# Review of a nanobody designed against a bacterial intron maturase domain

The surface covered by this nanobody is a helical face of the group II intron maturase-specific domain-containing protein from Bacillota, possibly one domain of a longer protein. The face is largely greasy, with exposed aromatic and aliphatic side chains, and arginines lie along part of its edge. Every structure and every outcome below was computed, not measured in a laboratory, so whether any of these designs really binds is unknown.

Target sequence: MREIRKRNKLYSLEELADIMNPILRGWANYFIKFCASEARKILDFVNLTLVRFIRFKYKTVKRSKAKAFRYLVRMAKAQPNLFYHWQMGIRPTIG

Starting nanobody sequence: QVQLVESGGGVVQAGGSLRLSCAASGSSSRALTMAWYRQAPGNVRRLVAAIFVKNNGTNYEDSVRGRFTISRDNAENTVSLQMNSLKPEDTAIYYCNVISLDEEELELLFSWGQGTQVTVSS

In silico complex, binder last:
């Protein structure tokens, strides 16, 4: 995620999902089989990483982690299948 | 920072073999996954094979299953892709990828090599 942010080319969320989903599927399949609590922790970190990506991509939320988080929550409600871990129920939620 | 150096690409005839190698250096972050992606012209970068550091479990794209083998050498901190029975549709730039967890910054770090060209002629 950090390297992608530094390349001066900002991927759309759809493009980012295409890159990440195969790895997310692999992580879900292997980590859930071995250690479900560790898998959930790592997949929650994916959502936090996406918030940082949104803050760099959109100036209106750049200075507000809370606004960027709410943007991601709205995206996850509108497109619950965009990222693989969202389909598994590991979605950004308020509360 | 993780630095990745790829090698082993080249030109080969259909049915031939190549072995790609990637050396990772300079990281203090905990590696979770080592992988190879490929990108053909006009297409998005797609996963070819991944190996999960904790249990050495592997995952392969369906089109390469049985032909490609990903392996890892923990002592040398390298990941390799043995590519057998190569086909023209395997032609692409192959990228080494390492995903690490930075617990201090609460984020995942995606590190990429510069890519190595694999060309399979018919």
């Amino acid at each position: 995620m950090r390297e992608i942010r530094k390349r001066n080319k900002l991927y759309s969320l759809e493009e980012l999902a295409d890159i990440m989903n195969p790895i997310l599927r692999g992580w879900a399949n292997y980590f859930i089989k071995f250690c479900a609590s560790e898998a959930r922790k790592i997949l929650d970190f994916v959502n936090l990483t996406l918030v940082r990506f949104i803050r760099f991509k959109y100036k209106t939320v750049k200075r507000s982690k809370a606004k960027a988080f709410r943007y991601l929550v709205r995206m996850a409600k509108a497109q619950p299948n965009l990222f693989y871990h969202w389909q598994m129920g590991i979605r950004p939620t308020i509360g | 920072q993780v630095q990745l150096v790829e090698s082993g690409g080249g030109v080969v005839q259909a049915g031939g073999s190549l072995r790609l190698s990637c050396a990772a250096s300079g990281s203090s972050s905990r590696a979770l996954t080592m992988a190879w992606y490929r990108q053909a012209p006009g297409n998005v970068r797609r996963l070819v094979a991944a190996i999960f550091v904790k249990n050495n479990g592997t995952n392969y794209e369906d089109s390469v299953r049985g032909r490609f083998t990903i392996s890892r050498d923990n002592a040398e901190n390298t990941v390799s892709l043995q590519m057998n029975s190569l086909k023209p549709e395997d032609t692409a730039i192959y990228y080494c990828n390492v995903i690490s967890l930075d617990e201090e910054e609460l984020e995942l770090l995606f590190s990429w090599g510069q890519g190595t060209q694999v060309t399979v002629s018919s």

Numbering runs sequentially along each chain, so the nanobody numbers follow no antibody scheme. In the starting model, the binder's third loop, CDR3, did most of the work. Its Ile99 sat against target Ile23 and Trp27, Leu101 and Leu106 against target Phe45, and Leu108 against target Trp27 and Val46. Binder Glu107 formed salt bridges with target Arg2, Arg5 and Arg52, while binder Phe110 reached target Met1 and Met20. From CDR2, binder Phe52 covered target Gly26 and Trp27; from CDR1, binder Leu32 touched target Ile42. Framework residues Tyr37 and Leu47 of the binder met target Ile23.

Each round applied one or two mutations to the parent sequence, meaning the best-ranked design so far. Only a design that ranked better replaced it.

Round 1. T58K in CDR2 and I99L in CDR3 were made together, and the pair ranked worse than the parent sequence. Thr58 had no lasting contact with the target, whereas Ile99 lay against target Ile23 and Trp27. The model of the variant did not settle on a reliable placement, so its new contacts cannot be read. Leucine is as greasy as isoleucine, and the contacts do not say which mutation was responsible.

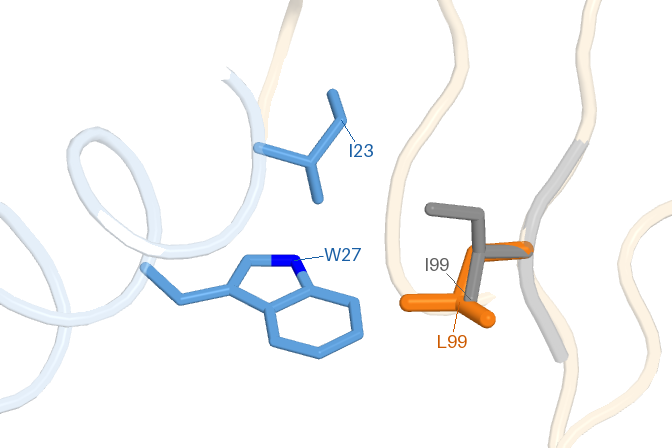
Close-up of I99L, with the variant laid onto the earlier design's pose; the old side chain is gray, the new one orange, and target residues Ile23 and Trp27 are blue. Here and below, any dashes link polar atoms that lie close in one sampled model; only those that persist from model to model count as bonds in the text.

Round 2. L101A, in CDR3, was tested alone and was predicted to bind more weakly than the parent sequence. Leu101 had rested against target Phe45. Alanine keeps the greasy character but is much smaller, so lost coverage of that ring is a plausible reason. The variant's placement was too uncertain to confirm it.

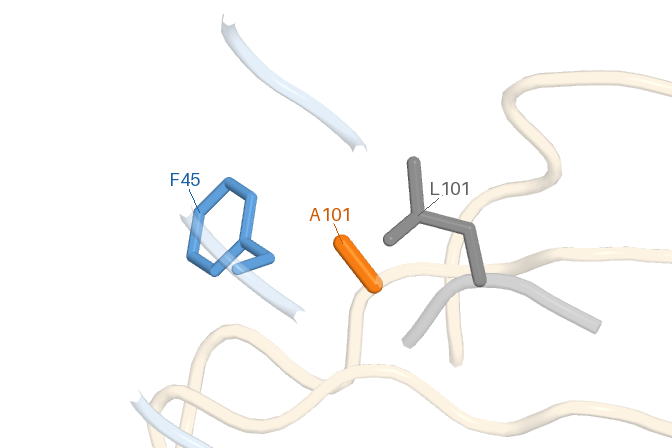
Close-up of L101A, with target residue Phe45.

Round 3. N55F in CDR2 and E103Y in CDR3 were introduced together; the double mutant ranked better and became the new parent sequence. Asn55 had made only slight contact with target Tyr30 and Phe34, while Phe55 lay against Tyr30, Phe31 and Phe34. An aromatic side chain probably suits this aromatic patch better than a polar one. Position 103 showed no lasting target contact before or after. The whole pose also shifted, bringing binder Leu32 onto target Trp27 and binder Val44 onto target Glu15, so the gain cannot be assigned to one mutation.

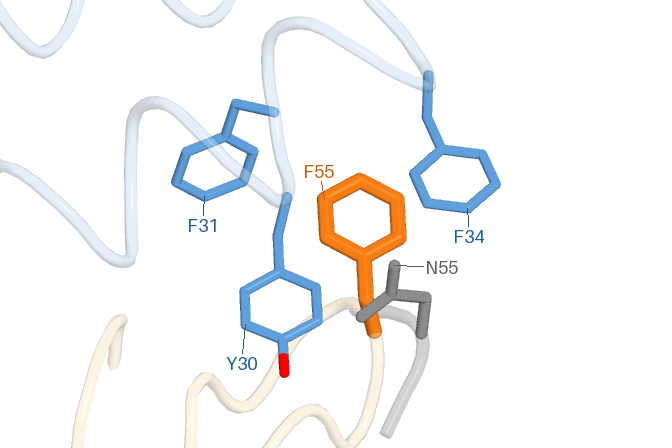
Close-up of N55F, with target residues Tyr30, Phe31 and Phe34.

Round 4. L32I in CDR1 was joined with F52S in CDR2, and the pair ranked far worse. In the parent sequence, Leu32 touched target Trp27 and Ile42, and Phe52 spread over target Ile23, Gly26, Trp27 and Tyr30. Serine is small and polar, so it probably could not replace the greasy cover that Phe52 gave. No dependable placement emerged for the variant, and the share owed to L32I is unknown.

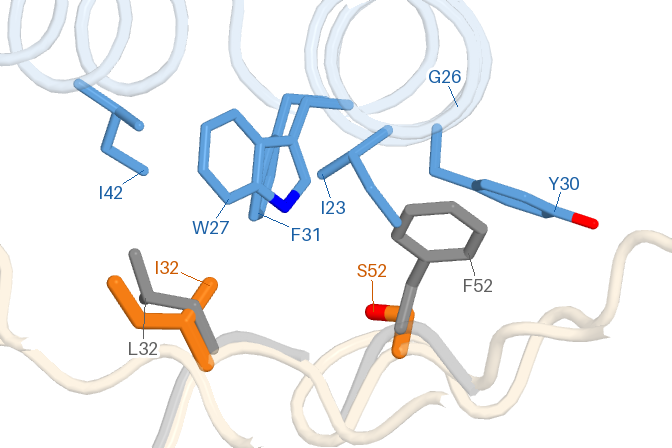
Close-up of F52S and L32I, with the variant laid onto the earlier design's pose and target residues including Ile23, Trp27, Tyr30 and Ile42.

Round 5. F52M and K54A, both in CDR2, were combined, with a large predicted loss of affinity. Phe52 held the same four target residues as before, and Lys54 had only light contact with target Phe31 and Glu38. Methionine is greasy but not aromatic, and alanine removes a positive charge near an acidic residue. Either change might have contributed, but the variant's pose was not trustworthy enough to tell them apart.

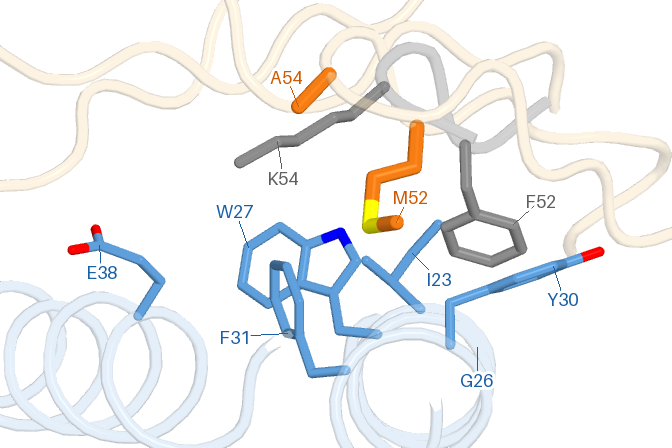
Close-up of F52M and K54A, with target residues including Trp27, Tyr30, Phe31 and Glu38.

Round 6. F52W and F55L, again both in CDR2, went in together, and the result ranked worse than the parent sequence. Trp52 kept target Trp27 and gained Phe31 and Ile42, but gave up Ile23, Gly26 and Tyr30. Leu55 stayed on Tyr30 and Phe34 but no longer met Phe31. Binder Val44 also lost target Glu15. The likeliest reading is that the larger ring at 52 sat differently on the helices, though the loss of an aromatic ring at 55 is not excluded.

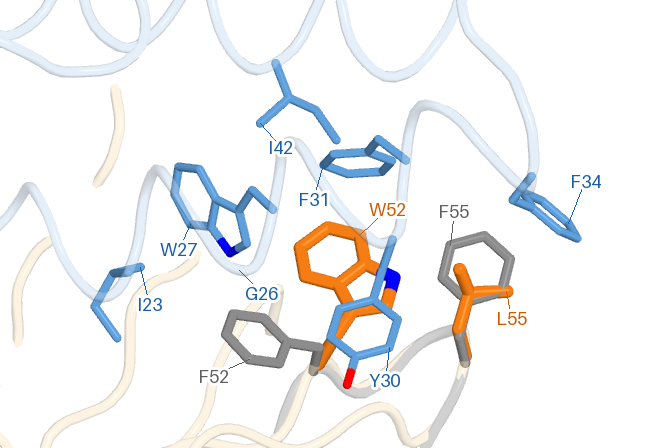
Close-up of F52W and F55L, with target residues including Trp27, Tyr30, Phe31 and Phe34.

Round 7. L101A and E107I, both in CDR3, were made together; the design ranked better and replaced the parent sequence. Ala101 still touched target Phe45. Glu107 had formed salt bridges with target Arg5 and Arg52, and Ile107 exchanged them for contacts with Leu48, Thr49 and Arg52. Greasy contact there may repay the lost charge pairing. L101A alone had ranked worse in the earlier background, but E107I was never tested by itself, so its share remains open.

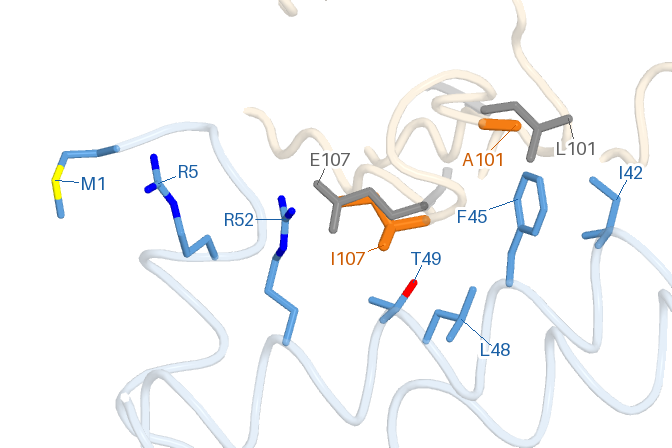
Close-up of E107I and L101A, with target residues including Phe45, Leu48, Thr49 and Arg52.

Round 8. T58S in CDR2 was paired with L108Y in CDR3, and the pair ranked worse. Ser58 kept the backbone hydrogen bond that Thr58 made to target Tyr30. Tyr108 kept Leu108's contacts with Trp27, Phe45 and Val46 and its backbone hydrogen bond to Thr49, then added contact with Ile42 and a side-chain hydrogen bond to that residue's backbone. Even so, binder Leu32 lost Ile42 and binder Ala101 lost Phe45. The bulkier tyrosine may have crowded its neighbors, offsetting what it gained.

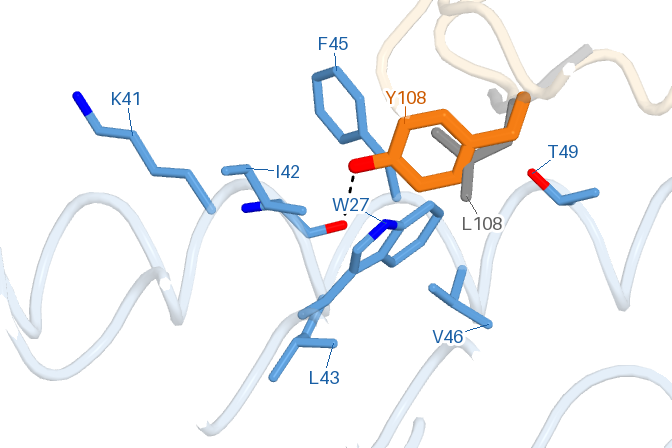
Close-up of L108Y, with target residues including Trp27, Ile42, Phe45 and Thr49.

Round 9. F110V, a single mutation near the end of CDR3, ranked far worse. Phe110 had lain against target Ile4 and Met20, and Val110 held no lasting contact. Valine is greasy but smaller, and probably too short to fill the same space. The pose shifted as well: binder Tyr37 lost its side-chain hydrogen bond to the backbone of target Ile19, and binder Leu32 left Ile42. New contacts from binder Thr33, Phe55 and Glu105 did not make up the difference.

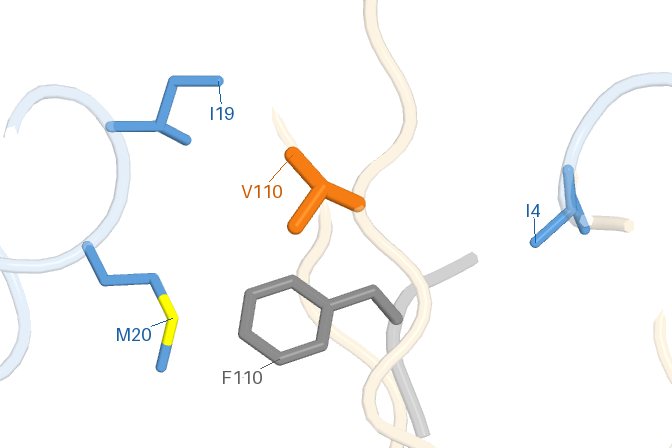
Close-up of F110V, with target residues Ile4, Ile19 and Met20.

Round 10. F52I was tried alone in CDR2 and ranked about level with the parent sequence, which was therefore kept. Ile52 held target Gly26, Trp27 and Tyr30, and traded Ile23 for Phe31. Binder Asn59 also gained a side-chain hydrogen bond to the backbone of target Pro22. A branched greasy side chain apparently can do much of the phenylalanine's work here, so an aromatic ring does not look essential at 52.

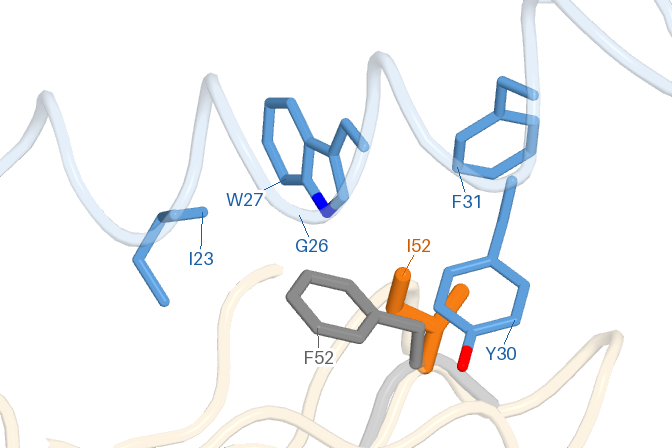
Close-up of F52I, with target residues Ile23, Gly26, Trp27, Tyr30 and Phe31.

Round 11. I107N and F110Y, both in CDR3, were combined, and the pair was predicted to bind far more weakly. Ile107 had covered target Leu48, Thr49 and Arg52, and Phe110 had sat on Ile4 and Met20. Both replacements add polarity where the parent sequence was greasy, a plausible cause of the loss. With no reliable pose for the variant, the two effects cannot be separated.

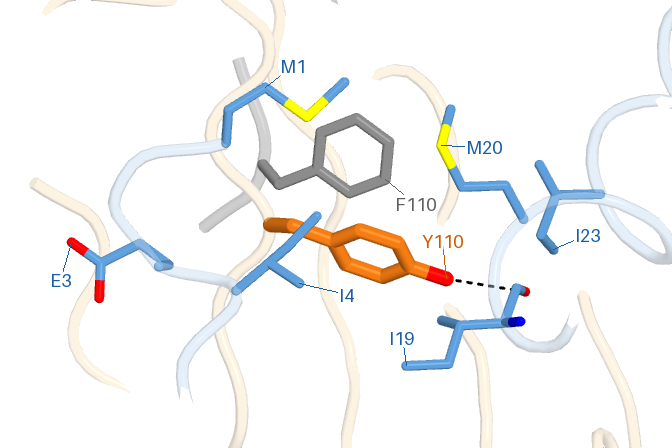
Close-up of F110Y, with target residues including Ile4, Ile19, Met20 and Ile23.

Round 12. L106S, a lone mutation in CDR3, ranked better and gave a new parent sequence. Both Leu106 and the smaller, polar Ser106 touched target Phe45. Elsewhere, binder Trp112 gained contact with target Ile19. Those modest differences do not fully explain the improvement, but they do suggest that a large greasy side chain was not needed at 106.

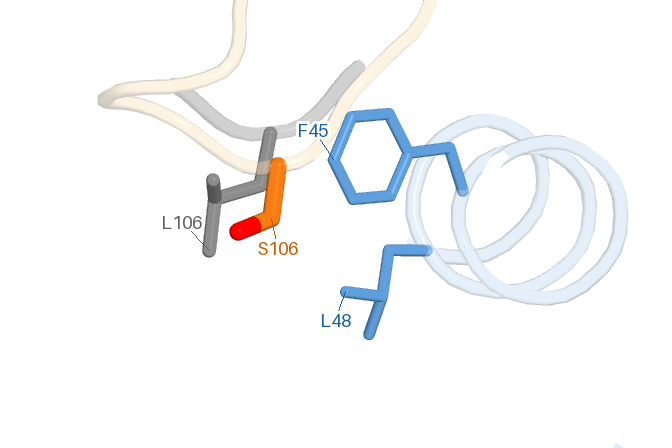
Close-up of L106S, with target residues Phe45 and Leu48.

Round 13. I99V and Y103I, both in CDR3, were made together and were expected to reduce affinity. Val99 kept target Trp27 but lost Ile23. By this stage Tyr103 had a defined role, with a hydrogen bond to target Glu38 and contacts with Lys41, Ile42 and Phe45; Ile103 kept only Phe45. Isoleucine has no hydroxyl group, so losing the polar link to Glu38 may explain part of the result. A new contact between binder Lys54 and target Phe31 did not compensate.

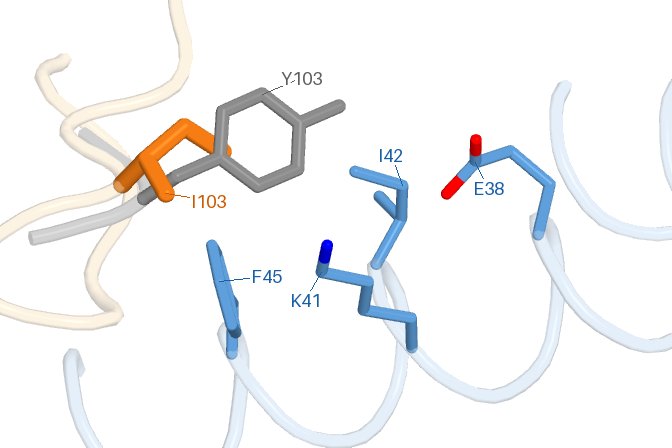
Close-up of Y103I, with target residues Glu38, Lys41, Ile42 and Phe45.

Round 14. L108Y and F110Y placed two tyrosines in CDR3, and the double mutant ranked far worse. Leu108 had touched target Trp27, Phe45 and Val46 and made its backbone hydrogen bond to Thr49, while Phe110 had covered Met20. The added bulk at 108 and added polarity at 110 may both have been poorly suited to these greasy surroundings. The variant had no dependable pose, so this remains a guess.

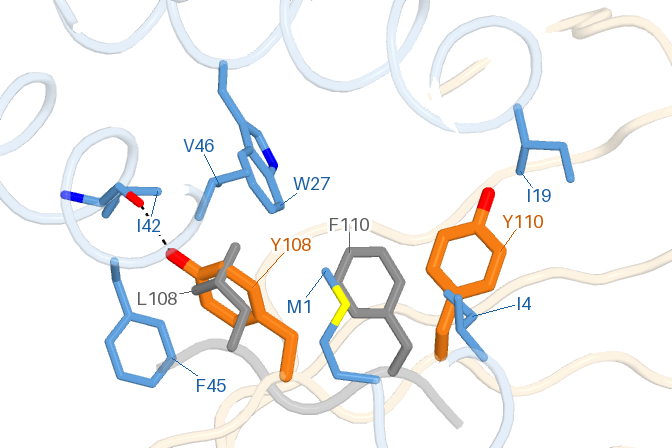
Close-up of L108Y and F110Y, with target residues including Ile4, Trp27, Phe45 and Val46.

Round 15. F55W in CDR2 and L108V in CDR3 were introduced as a pair, and the ranking was essentially unchanged, so neither was carried forward. Trp55 touched the same three target residues as Phe55: Tyr30, Phe31 and Phe34. Val108 lost Phe45 but kept Trp27, Val46 and the backbone hydrogen bond to Thr49. Each replacement preserved the general character of the original side chain, which probably explains the similar result, although opposing small effects could also cancel.

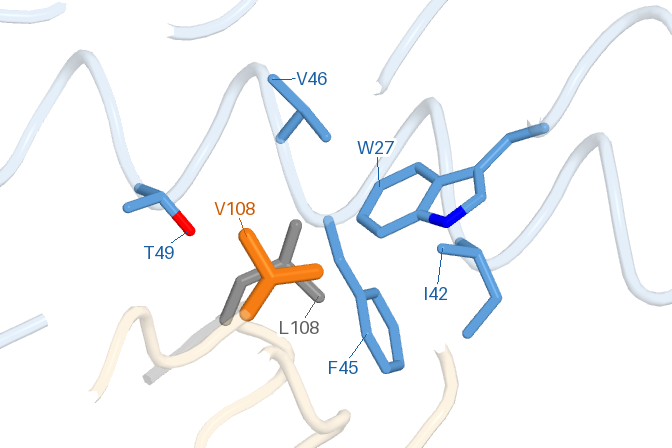
Close-up of L108V, with target residues including Trp27, Phe45, Val46 and Thr49.

Round 16. F110N was made alone in CDR3, and it ranked far worse than the parent sequence. Phe110 had rested on target Met20; Asn110 instead met Ile23, in a different overall pose. Asparagine is smaller and polar, so it was probably a poor substitute for a large greasy ring.

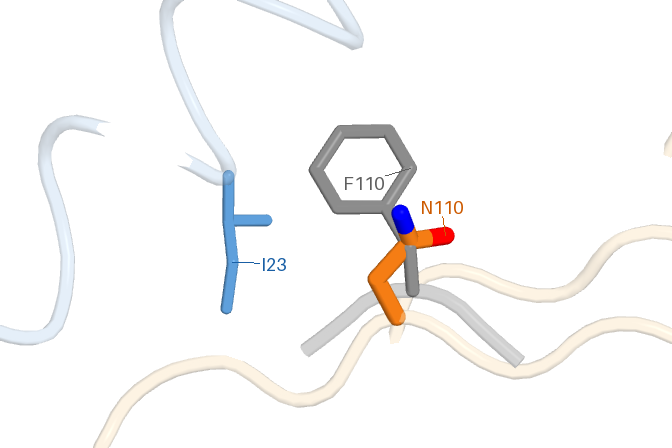
Close-up of F110N, with the old binder laid onto the new pose and target residue Ile23.

Round 17. I99T and L108P, both in CDR3, were tested together, and a large loss of affinity was predicted. Ile99 had covered target Ile23 and Trp27, and Leu108 had combined greasy contacts with a backbone hydrogen bond to Thr49. Proline restricts the backbone, which may have disturbed the loop at that point. The model found no reliable placement, and I99T may also have done harm.

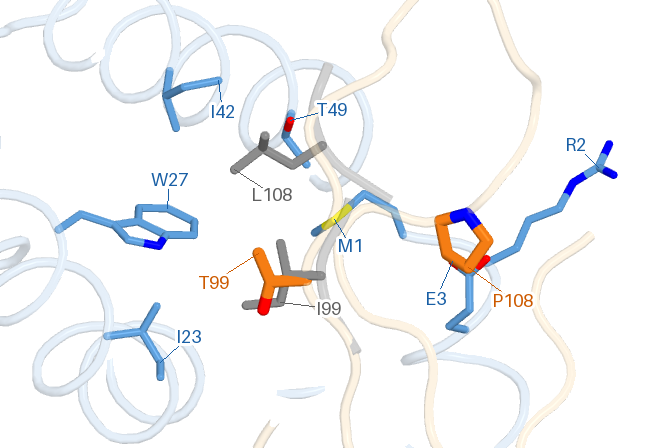
Close-up of L108P and I99T, with the variant laid onto the earlier design's pose and target residues including Ile23, Trp27, Ile42 and Thr49.

Round 18. G57S in CDR2 was combined with F110S in CDR3, and the pair ranked far worse. Gly57 had only grazed target Tyr30, while Phe110 had covered Met20. Replacing a large greasy ring with a small polar side chain is the likelier source of trouble, but the variant's uncertain pose leaves G57S under some suspicion.

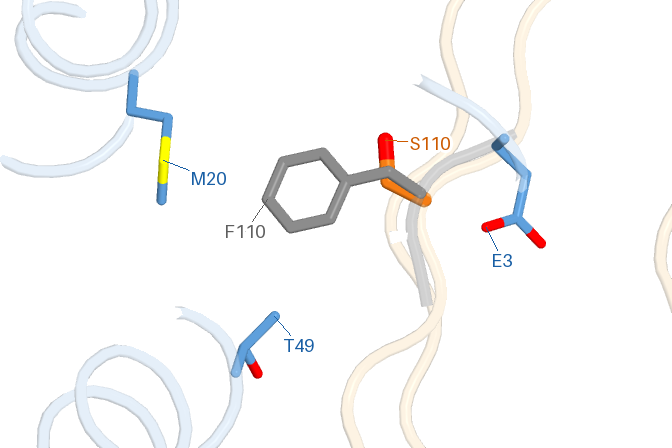
Close-up of F110S, with the variant laid onto the earlier design's pose and target residues Glu3, Met20 and Thr49.

Round 19. Y103F and S111P, both near the end of the binder's variable region, were made together, and the design ranked far worse. Phe103 kept target Ile42 and Phe45 but lost Lys41 and the hydrogen bond to Glu38, since phenylalanine lacks tyrosine's hydroxyl. Binder Lys54 formed a new salt bridge with Glu38, without rescuing the ranking. Position 111 touched target Glu3 only lightly before and after, yet proline could still have disturbed the backbone, so the loss cannot be pinned on Y103F.

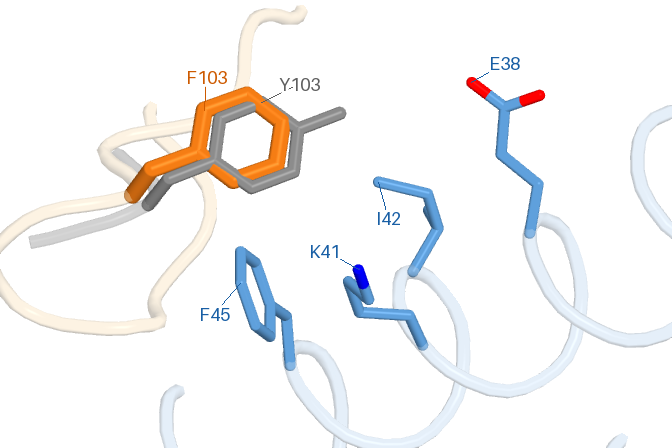
Close-up of Y103F, with target residues Glu38, Lys41, Ile42 and Phe45.

The best design overall was the parent sequence established in round 12. It carries N55F/L101A/E103Y/L106S/E107I relative to the start and ranked far better than it. Confidence in its predicted interface is moderate.

Final nanobody sequence: QVQLVESGGGVVQAGGSLRLSCAASGSSSRALTMAWYRQAPGNVRRLVAAIFVKFNGTNYEDSVRGRFTISRDNAENTVSLQMNSLKPEDTAIYYCNVISADYEESILLFSWGQGTQVTVSS

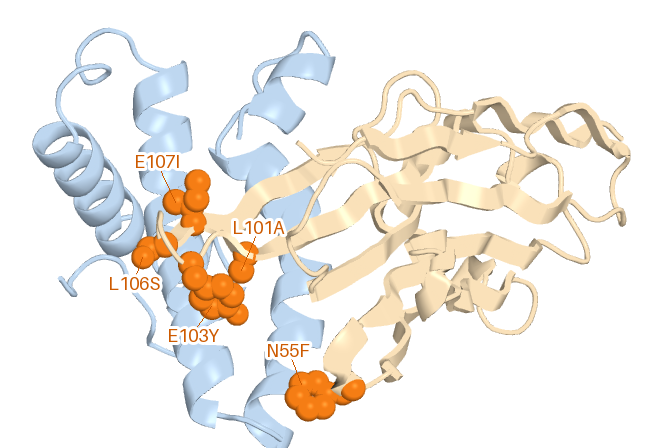
The whole final complex, with the target in pale blue, the binder in pale orange, and the side chains that differ from the start shown as orange spheres.

What this target wants, as far as the predictions show, is a binder with a mostly greasy face and a few well-placed polar links. The clearest demand is at binder position 110, near target Met20. Phenylalanine was favored there, and valine and asparagine each ranked far worse alone. Tyrosine and serine also fell far behind, though always with a partner mutation.

On the CDR2 side, the predictions favor an aromatic residue at 55 against target Tyr30, Phe31 and Phe34; tryptophan appeared tolerated in a pair. Position 52 suits phenylalanine or isoleucine over Trp27 and its neighbors. Serine, methionine and tryptophan there all came in losing pairs, so their own effects are less certain.

In CDR3, isoleucine at 99 and leucine at 108 are the safest choices around Trp27. Valine at 108 looked acceptable in a pair, whereas tyrosine and proline appeared only in losing combinations. Tyrosine at 103 is favored for joining greasy contact with a hydrogen bond to Glu38, and both pairs that removed that bond ranked worse. Isoleucine at 107 fits beside Leu48 and Arg52, and serine at 106 improved the ranking by itself. Alanine at 101 is supported only alongside I107, since it ranked worse alone in the starting background.

Binder residues Tyr37, Val44, Leu47 and Trp112 also touch the target, but no round changed them, so their importance rests on contacts alone. The predictions advise against small or polar replacements at 110, and urge caution with proline in the late part of CDR3. They also show that extra contacts do not guarantee a better rank, as L108Y with T58S illustrated.